# Minibinder design against a Flavobacterium IPExxxVDY family protein

Target, an IPExxxVDY family protein from Flavobacterium: MMLHKLQFDDFDEPVFHAFAIHTTIEPYRLSFFLNEKLQIHLKPNDKGFEAVFKKEIRTFTGYSYHNEDTDEIFDLVKNSQTFIETLKPAANSLFNDSIEWRSAKMYLVPEFKKADYILRIENAAQAPEELAEKIKTIPTTTFVQLLNVDELKSKNNLIFY

Starting binder: NSSELLDRAFSILEKIHEARRSGSSSSSEEEISELMEQLEEIFQEFEEGGEEEKLETFFNYSFAR

Predicted complex (target, then binder):
């Protein structure tokens, strides 16, 4: 135990599974089907999901469920979200234009830009292969892929505070 | 008509829940999957018909339970 404990105590990060889901349906329909297939109770997350991009915090919207009896946590988040920013006008000049608007599309997992959703599962009671098989049976689900979280450069985007 | 479709959607949801209560056999899961496909067909009909109110009614009920 002591030698094993010394090696693993240095990696005090949460352990979770992450799935990339490719589908054309809206988040509320996907959440409904996930709830029925996995027998969980995803609900809109009022706080949102905070991810850090170059020292800026961006809040993604999505659905979550925490089973208080098992400590399972399910988070369903769109893989991309567009953030709208107003640009401050340039220093006052005689030819200053109107207020400019810029949009920025941000990805939770930019390595997989084609994924529409990320399903993150902490403390899962079922093996990831069993979960994937259930998710594949959702109507209109095109593709489900288990991500290798430890190899993602974007892994920290999936650690929600 | 669209009122009958909404009633049918709720009936299908109840059948899904009843199938779960009777057990977790392989035939029960196949029945649930077929019922979910029928629900998705109804959702698509509401979308194509521009009946967003029916969709909102169904999903508000579903998330409230």
């Amino acid at each position: 135990m002591m030698l094993h404990k010394l090696q693993f105590d240095d990696f005090d990060e949460p352990v979770f599974h992450a799935f990339a889901i490719h589908t054309t349906i809206e988040p509320y329909r996907l959440s409904f089907f996930l709830n029925e297939k996995l027998q969980i109770h995803l609900k809109p997350n009022d706080k949102g999901f905070e991810a850090v991009f170059k020292k800026e915090i961006r809040t993604f919207t999505g659905y979550s469920y925490h089973n208080e009896d098992t400590d399972e946590i399910f988070d369903l988040v769109k893989n991309s979200q567009t953030f709208i920013e107003t640009l401050k006008p340039a220093a006052n000049s005689l030819f200053n234009d109107s207020i400019e608007w810029r949009s920025a599309k941000m990805y939770l997992v930019p390595e997989f830009k084609k994924a529409d959703y990320i399903l993150r599962i902490e403390n899962a009671a079922q093996a990831p292969e069993e979960l994937a098989e259930k998710i594949k049976t959702i109507p209109t689900t095109t593709f489900v892929q288990l991500l290798n979280v430890d190899e993602l450069k974007s892994k920290n985007n999936l650690i929600f505070y | 008509n669209s009122s009958e479709l909404l009633d049918r959607a709720f009936s299908i949801l109840e059948k899904i829940h009843e199938a779960r209560r009777s057990g977790s056999s392989s035939s029960s899961e196949e029945e649930i999957s077929e019922l979910m496909e029928q629900l998705e067909e109804i959702f698509q009909e509401f979308e194509e018909g521009g009946e967003e109110e029916k969709l909102e009614t169904f999903f508000n009920y579903s998330f409230a339970r």

All structures here are computed models, and the binding outcomes are predicted from them, not measured.

## Trial 1: R20→P/F59→H

The binder changes R20→P/F59→H are predicted to destabilize the complex severely. In the starting design, R20 in helix 1 forms a salt bridge and a backbone hydrogen bond with target E36, while F59 in helix 3 rests against target Y28, R29 and F32. The variant cannot be placed reliably. Proline loses the charge and tends to break helices, and histidine is more polar than phenylalanine, so either could be responsible.

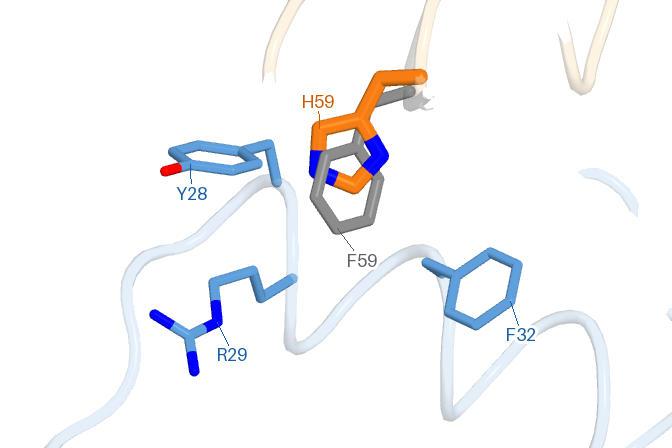
F59→H laid onto the earlier design's pose near target Y28, R29 and F32, with the old side chain gray, the new one orange and target residues blue. Dashes in these pictures mark polar contacts in a single prediction; some don't hold up in repeat predictions, and the text doesn't count them.

## Trial 2: S62→L

S62→L is computed to be highly unfavorable. The binder's serine in helix 3 lies against target F32, and with leucine no dependable binding arrangement emerges. Leucine normally suits an aromatic neighbor, so the likely problem is lack of room.

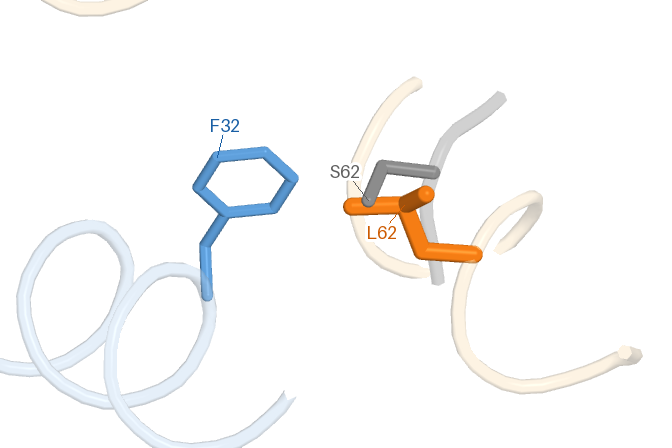
S62→L beside target F32.

## Trial 3: L13→N/M36→Y

With L13→N/M36→Y, the design ranks far lower. Binder L13 in helix 1 touches target F32, and M36 in helix 2 lies across target F33, E36, K37 and P139. The variant's placement is uncertain. Asparagine may be too polar for F32, or tyrosine too bulky for the methionine's space.

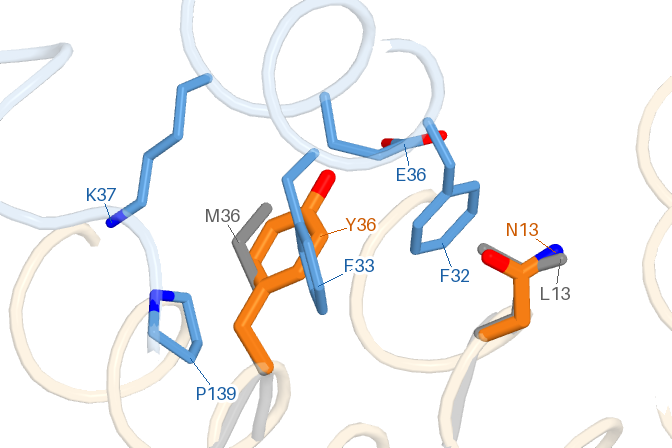
L13→N/M36→Y laid onto the earlier design's pose, with target F32, F33, E36, K37 and P139.

## Trial 4: E40→D

The predicted effect of E40→D is positive, and this variant becomes the running best. In helix 2, aspartate keeps the glutamate's salt bridge to target R29 and its contacts with F33 and P139, and now hydrogen-bonds to target T140. Binder E47 is no longer close to the like charge of target E26, and gains a hydrogen bond to Y28 and packing against R29. Binder L55 also reaches target Y28. The shorter acid may let the helix settle more comfortably.

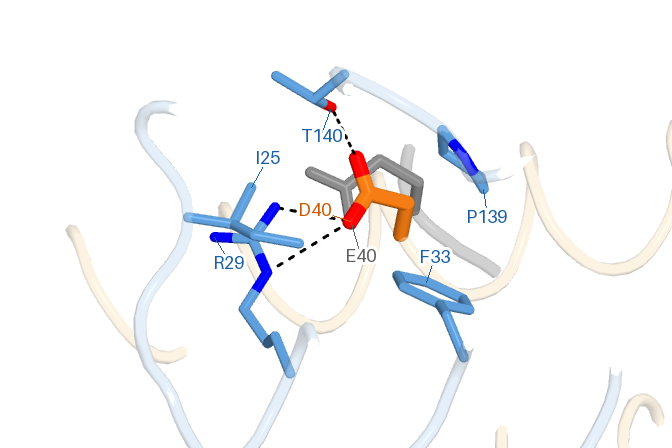
E40→D among target I25, R29, F33, P139 and T140.

## Trial 5: F59→V

F59→V is expected to hurt. Valine still meets target Y28 and F32 but loses the ring's contact with R29. Binder F58 also leaves target F32, and the hydrogen bonds from binder S33 to target K37 and binder D40 to target T140 disappear. New contacts from binder E56, N60 and F63 apparently do not compensate, suggesting that valine underfills this site.

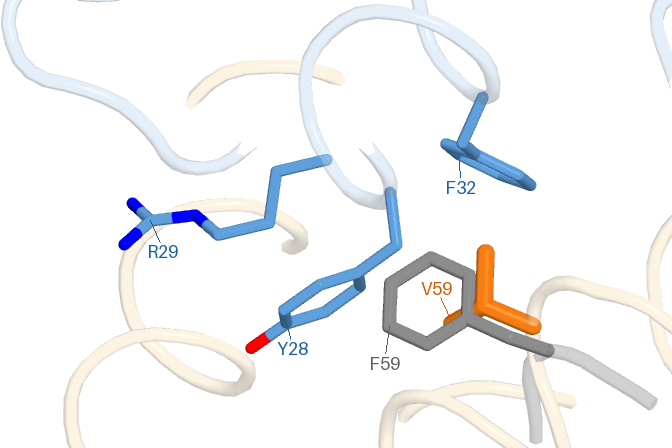
F59→V with target Y28, R29 and F32.

## Trial 6: Q44→D

Q44→D is predicted to stabilize the complex and is carried forward. The glutamine in helix 2 only grazes target R29, whereas aspartate forms a salt bridge with it. Binder D40 adds a backbone hydrogen bond with the same arginine. Binder D40, D44 and E47 now line one face of the helix, and matching the arginine's positive charge probably explains the gain.

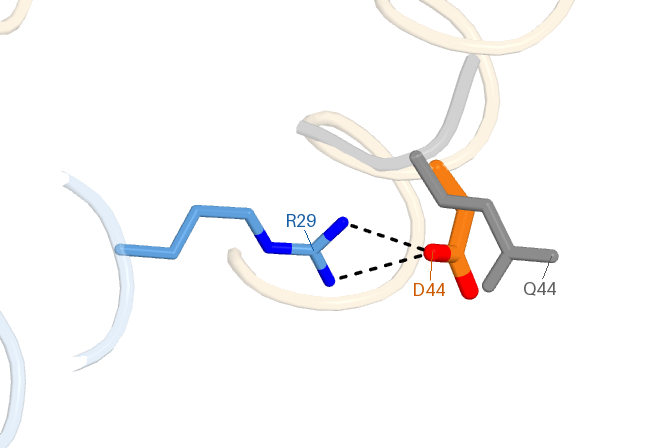
Q44→D next to target R29.

## Trial 7: L13→M/R20→K

L13→M/R20→K ranks far below the running best. Binder L13 had covered target F32 and R20 had bonded to target E36, but the variant finds no convincing position. Both changes look conservative, yet methionine differs from leucine in shape and flexibility, and lysine lacks arginine's broad hydrogen-bonding group. Their effects cannot be separated.

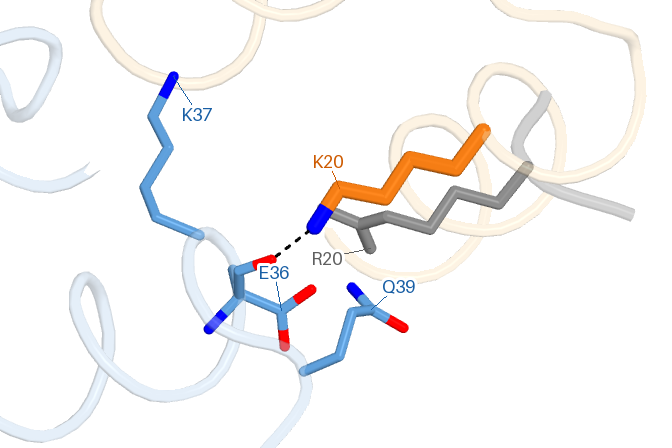
R20→K near target E36, K37 and Q39.

## Trial 8: I16→R/F63→E

For I16→R/F63→E, the predicted effect is strongly negative. Binder I16 in helix 1 only brushes target E36, while F63 in helix 3 sits against target Y28, S31 and Y63. The modeled arrangement is too uncertain to read new contacts. Arginine could in principle pair with E36, but both changes put charge in place of a hydrophobic side chain.

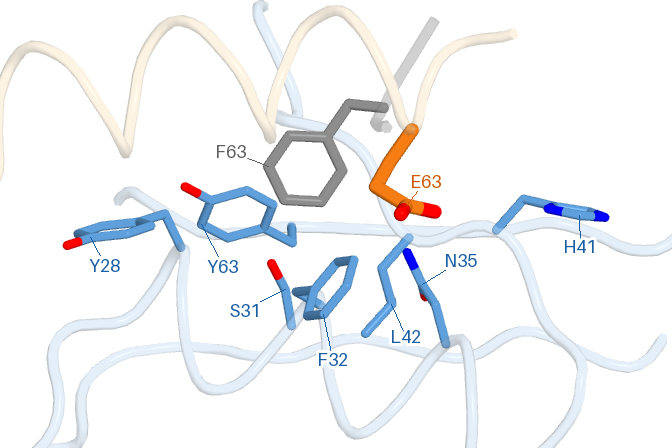
F63→E with target Y28, S31, F32, N35, H41, L42 and Y63.

## Trial 9: L39→K/R65→M

L39→K/R65→M is expected to hurt badly. In the running best, L39 in helix 2 contacts target F32, and the terminal R65 makes a backbone hydrogen bond with target H41. The variant has no trustworthy placement. Burying lysine beside F32 is a plausible cost, though losing the arginine may also matter.

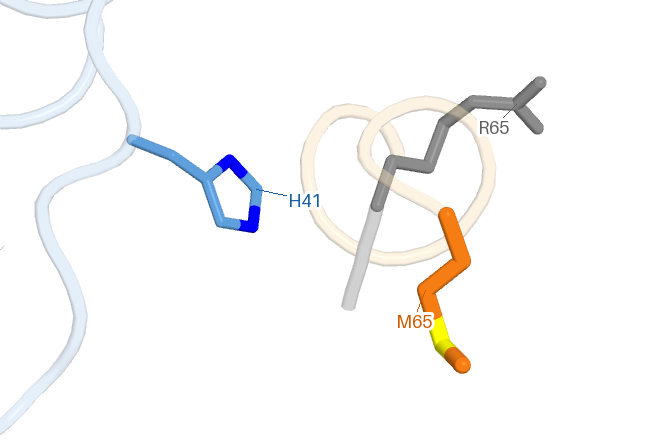
R65→M laid onto the earlier design's pose, near target H41.

## Trial 10: S2→T

S2→T is computed to be unfavorable. Neither side chain, at the start of the binder's first helix, makes lasting contact with the target, so the contacts do not explain this result.

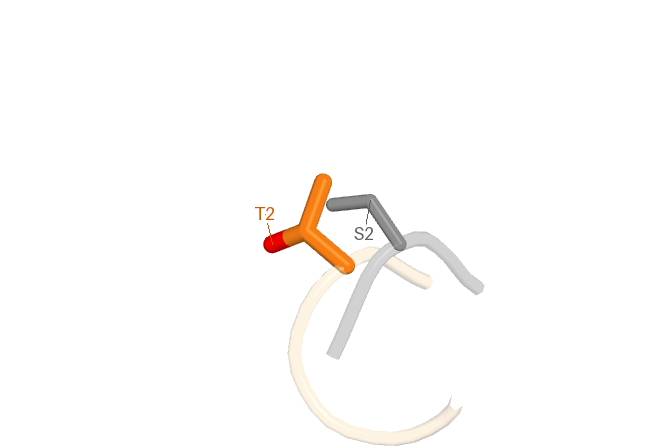
S2→T, with no target residue close enough to draw.

## Trial 11: F63→E

On its own, F63→E is predicted to destabilize the complex greatly. Glutamate gives up the ring's contacts with target Y28, S31 and Y63 and merely skims L42. Binder F59 also loses target R29. This tyrosine-lined patch seems to need a large nonpolar partner, and the change could by itself account for much of the loss in trial 8.

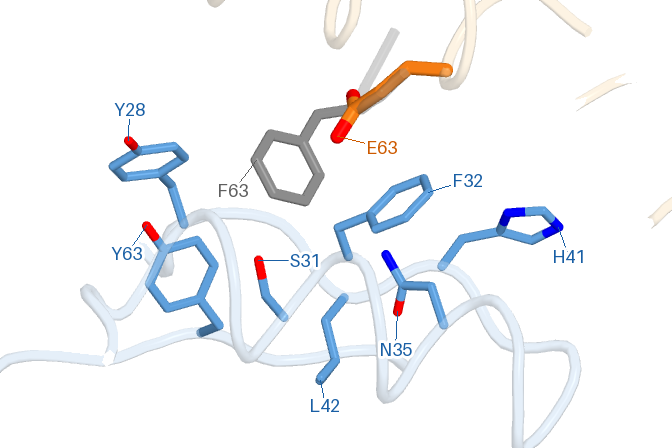
F63→E amid target Y28, S31, F32, N35, H41, L42 and Y63.

## Trial 12: M36→L/K54→S

M36→L/K54→S ranks higher, and both changes enter the running best. Leucine keeps the methionine's contacts with target F33, E36 and K37 and adds F32. Binder F63 gains contact with target K43, while binder H17 loses its hydrogen bond to target E36. Position 54 in helix 3 has no persistent target contact before or after. Branched leucine fitting against both target phenylalanines is a plausible explanation, but neither change is tested alone.

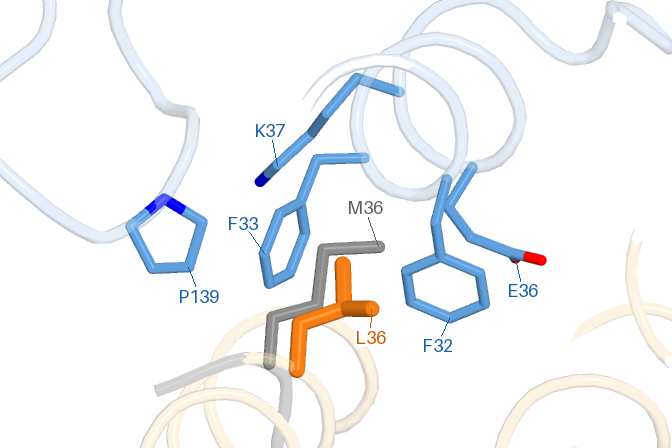
M36→L with target F32, F33, E36, K37 and P139.

## Trial 13: L36→A

The predicted effect of L36→A is sharply negative. Where leucine spans target F32, F33, E36 and K37, alanine scarcely reaches F33. Since alanine is well suited to helices, the loss probably comes from the gap it leaves at the interface.

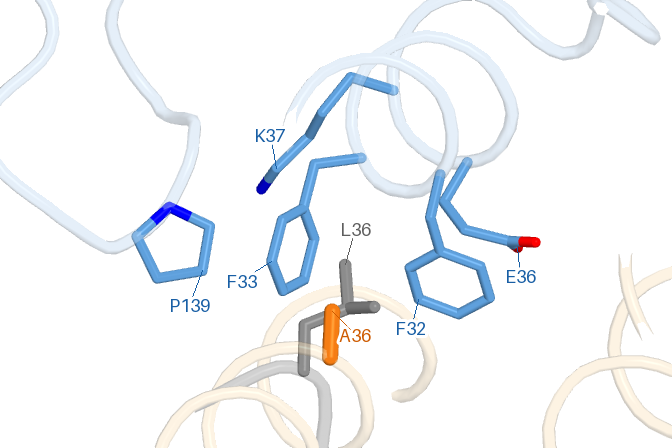
L36→A facing target F32, F33, E36, K37 and P139.

## Trial 14: L39→I/L55→K

L39→I/L55→K is computed to be very unfavorable. Isoleucine still touches target F32, and lysine in helix 3 still touches target Y28. However, binder L36 and S62 both lose F32, and binder E47 loses its packing against target R29. Isoleucine's branch near the backbone or lysine's charge may disturb the surrounding fit.

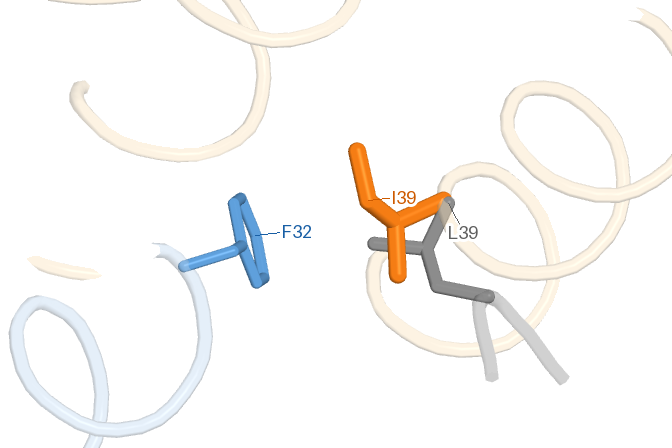
L39→I beside target F32.

## Trial 15: R20→Q/F59→V

R20→Q/F59→V ranks lower than the running best. Glutamine hydrogen-bonds to target E36, including its backbone, and keeps contact with Q39, but cannot form the salt bridge. Binder I16 and H17 also engage target E36. Valine retains only target Y28, losing R29 and F32. Because F59→V alone is also predicted to hurt, the glutamine's own cost is unclear.

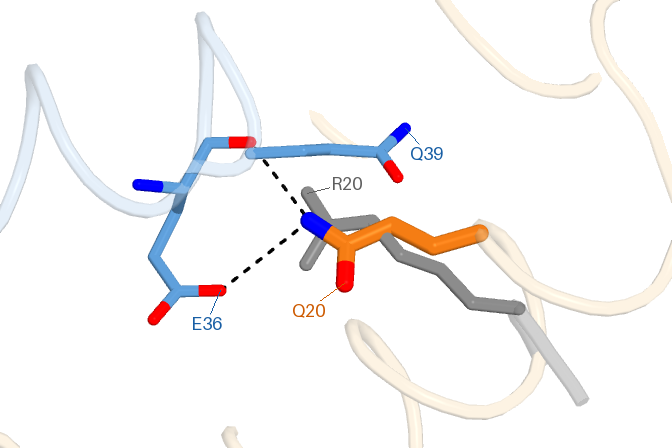
R20→Q with target E36 and Q39.

## Trial 16: D40→Y/S62→M

D40→Y/S62→M is predicted to destabilize the complex heavily, leaving the binder's position unresolved. Tyrosine cannot reproduce the aspartate's salt bridge with target R29 and adds bulk near F33 and P139. Methionine may crowd target F32 where serine fits, as leucine seems to in trial 2. Either could suffice.

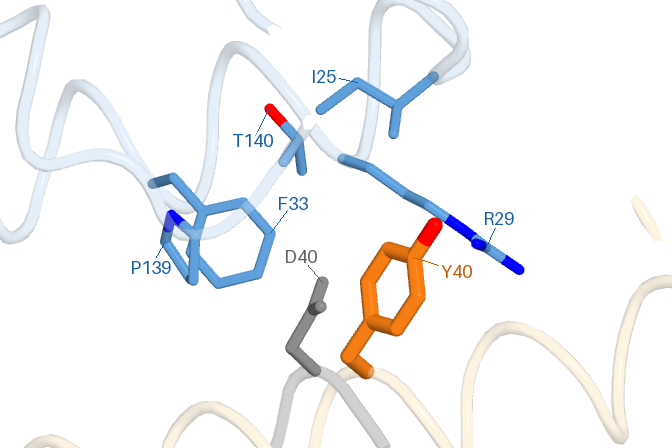
D40→Y among target I25, R29, F33, P139 and T140.

## Trial 17: D40→E

Reverting with D40→E is expected to hurt greatly. Glutamate keeps the salt bridge to target R29 and the contact with F33, but loses P139 and the backbone hydrogen bond with R29. The charge is unchanged, so this result and trial 4 both suggest that side-chain length matters here.

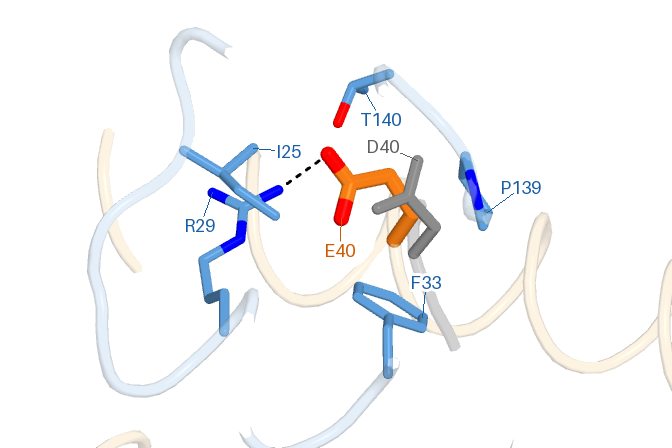
D40→E with target I25, R29, F33, P139 and T140.

## Trial 18: D44→E

D44→E is predicted to be about neutral, and the running best keeps its aspartate. Either acid forms the salt bridge with target R29, although binder D40 loses its backbone hydrogen bond in the variant. Position 44 appears to depend more on charge than on length.

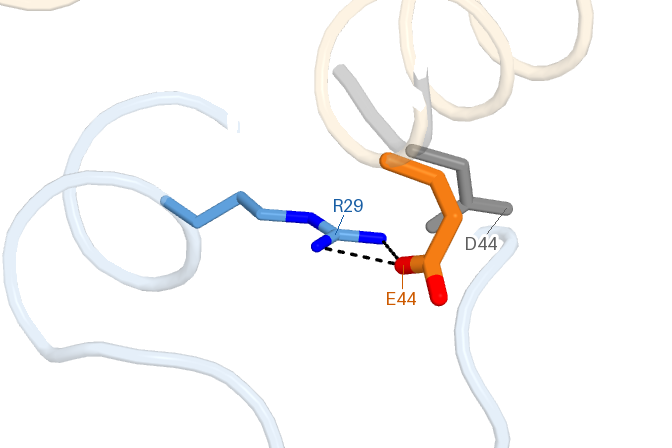
D44→E next to target R29.

## Trial 19: R20→I/E47→I

With R20→I/E47→I, the design ranks far lower. Binder R20 had formed a salt bridge with target E36, while E47 in helix 2 had formed one with target R29 and hydrogen-bonded to Y28. Isoleucine can make none of these side-chain bonds, and no credible arrangement results. Either loss, or both, may be responsible.

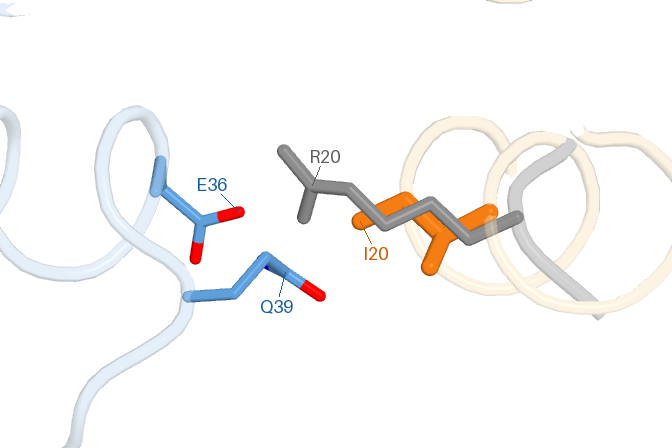
R20→I laid onto the earlier design's pose, near target E36 and Q39.

## The best design

The design from trial 12, carrying M36→L/E40→D/Q44→D/K54→S, is the overall best. It ranks far above the start, and its interface is predicted with confidence.

Final binder: NSSELLDRAFSILEKIHEARRSGSSSSSEEEISELLEQLDEIFDEFEEGGEEESLETFFNYSFAR

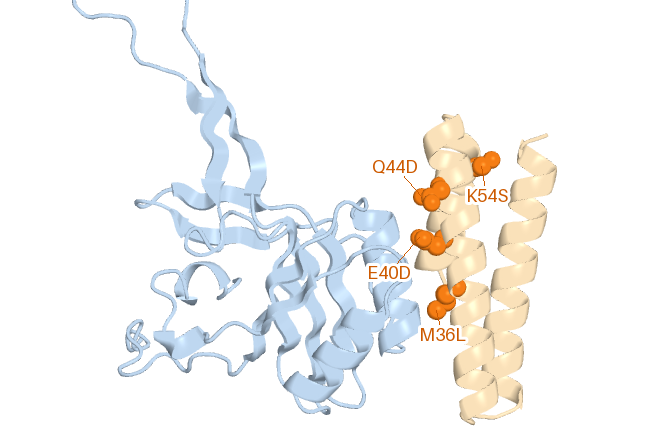
The whole final complex, with the target pale blue, the binder pale orange and side chains that differ from the start as orange spheres.

## What this target wants

The predictions favor a close hydrophobic fit around target F32 and F33. Binder L13, L36, L39, F43, F58, F59 and S62 surround F32, with L36 and F43 also covering F33. Position 36 is best served by a medium-sized hydrophobic residue such as leucine, and position 62 by a small one such as serine. Phenylalanine is favored at 59, against target Y28, R29 and F32, and at 63, against target Y28, S31 and Y63. Binder L55 adds further cover for target Y28.

Around this patch, the predictions favor complementary charges. Target R29 pairs with acids at binder positions 40, 44 and 47, with aspartate preferred at 40 and either acid acceptable at 44. Target E36 pairs with binder R20 and R65.

The clearest things to avoid, each predicted to hurt on its own, are alanine at 36, glutamate at 40 or 63, valine at 59, leucine at 62 and, for no evident reason, threonine at 2. Every variant altering binder L13, I16, R20, L39, E47, L55 or R65 also ranks lower, but always with a second change present, so keeping these residues is a precaution.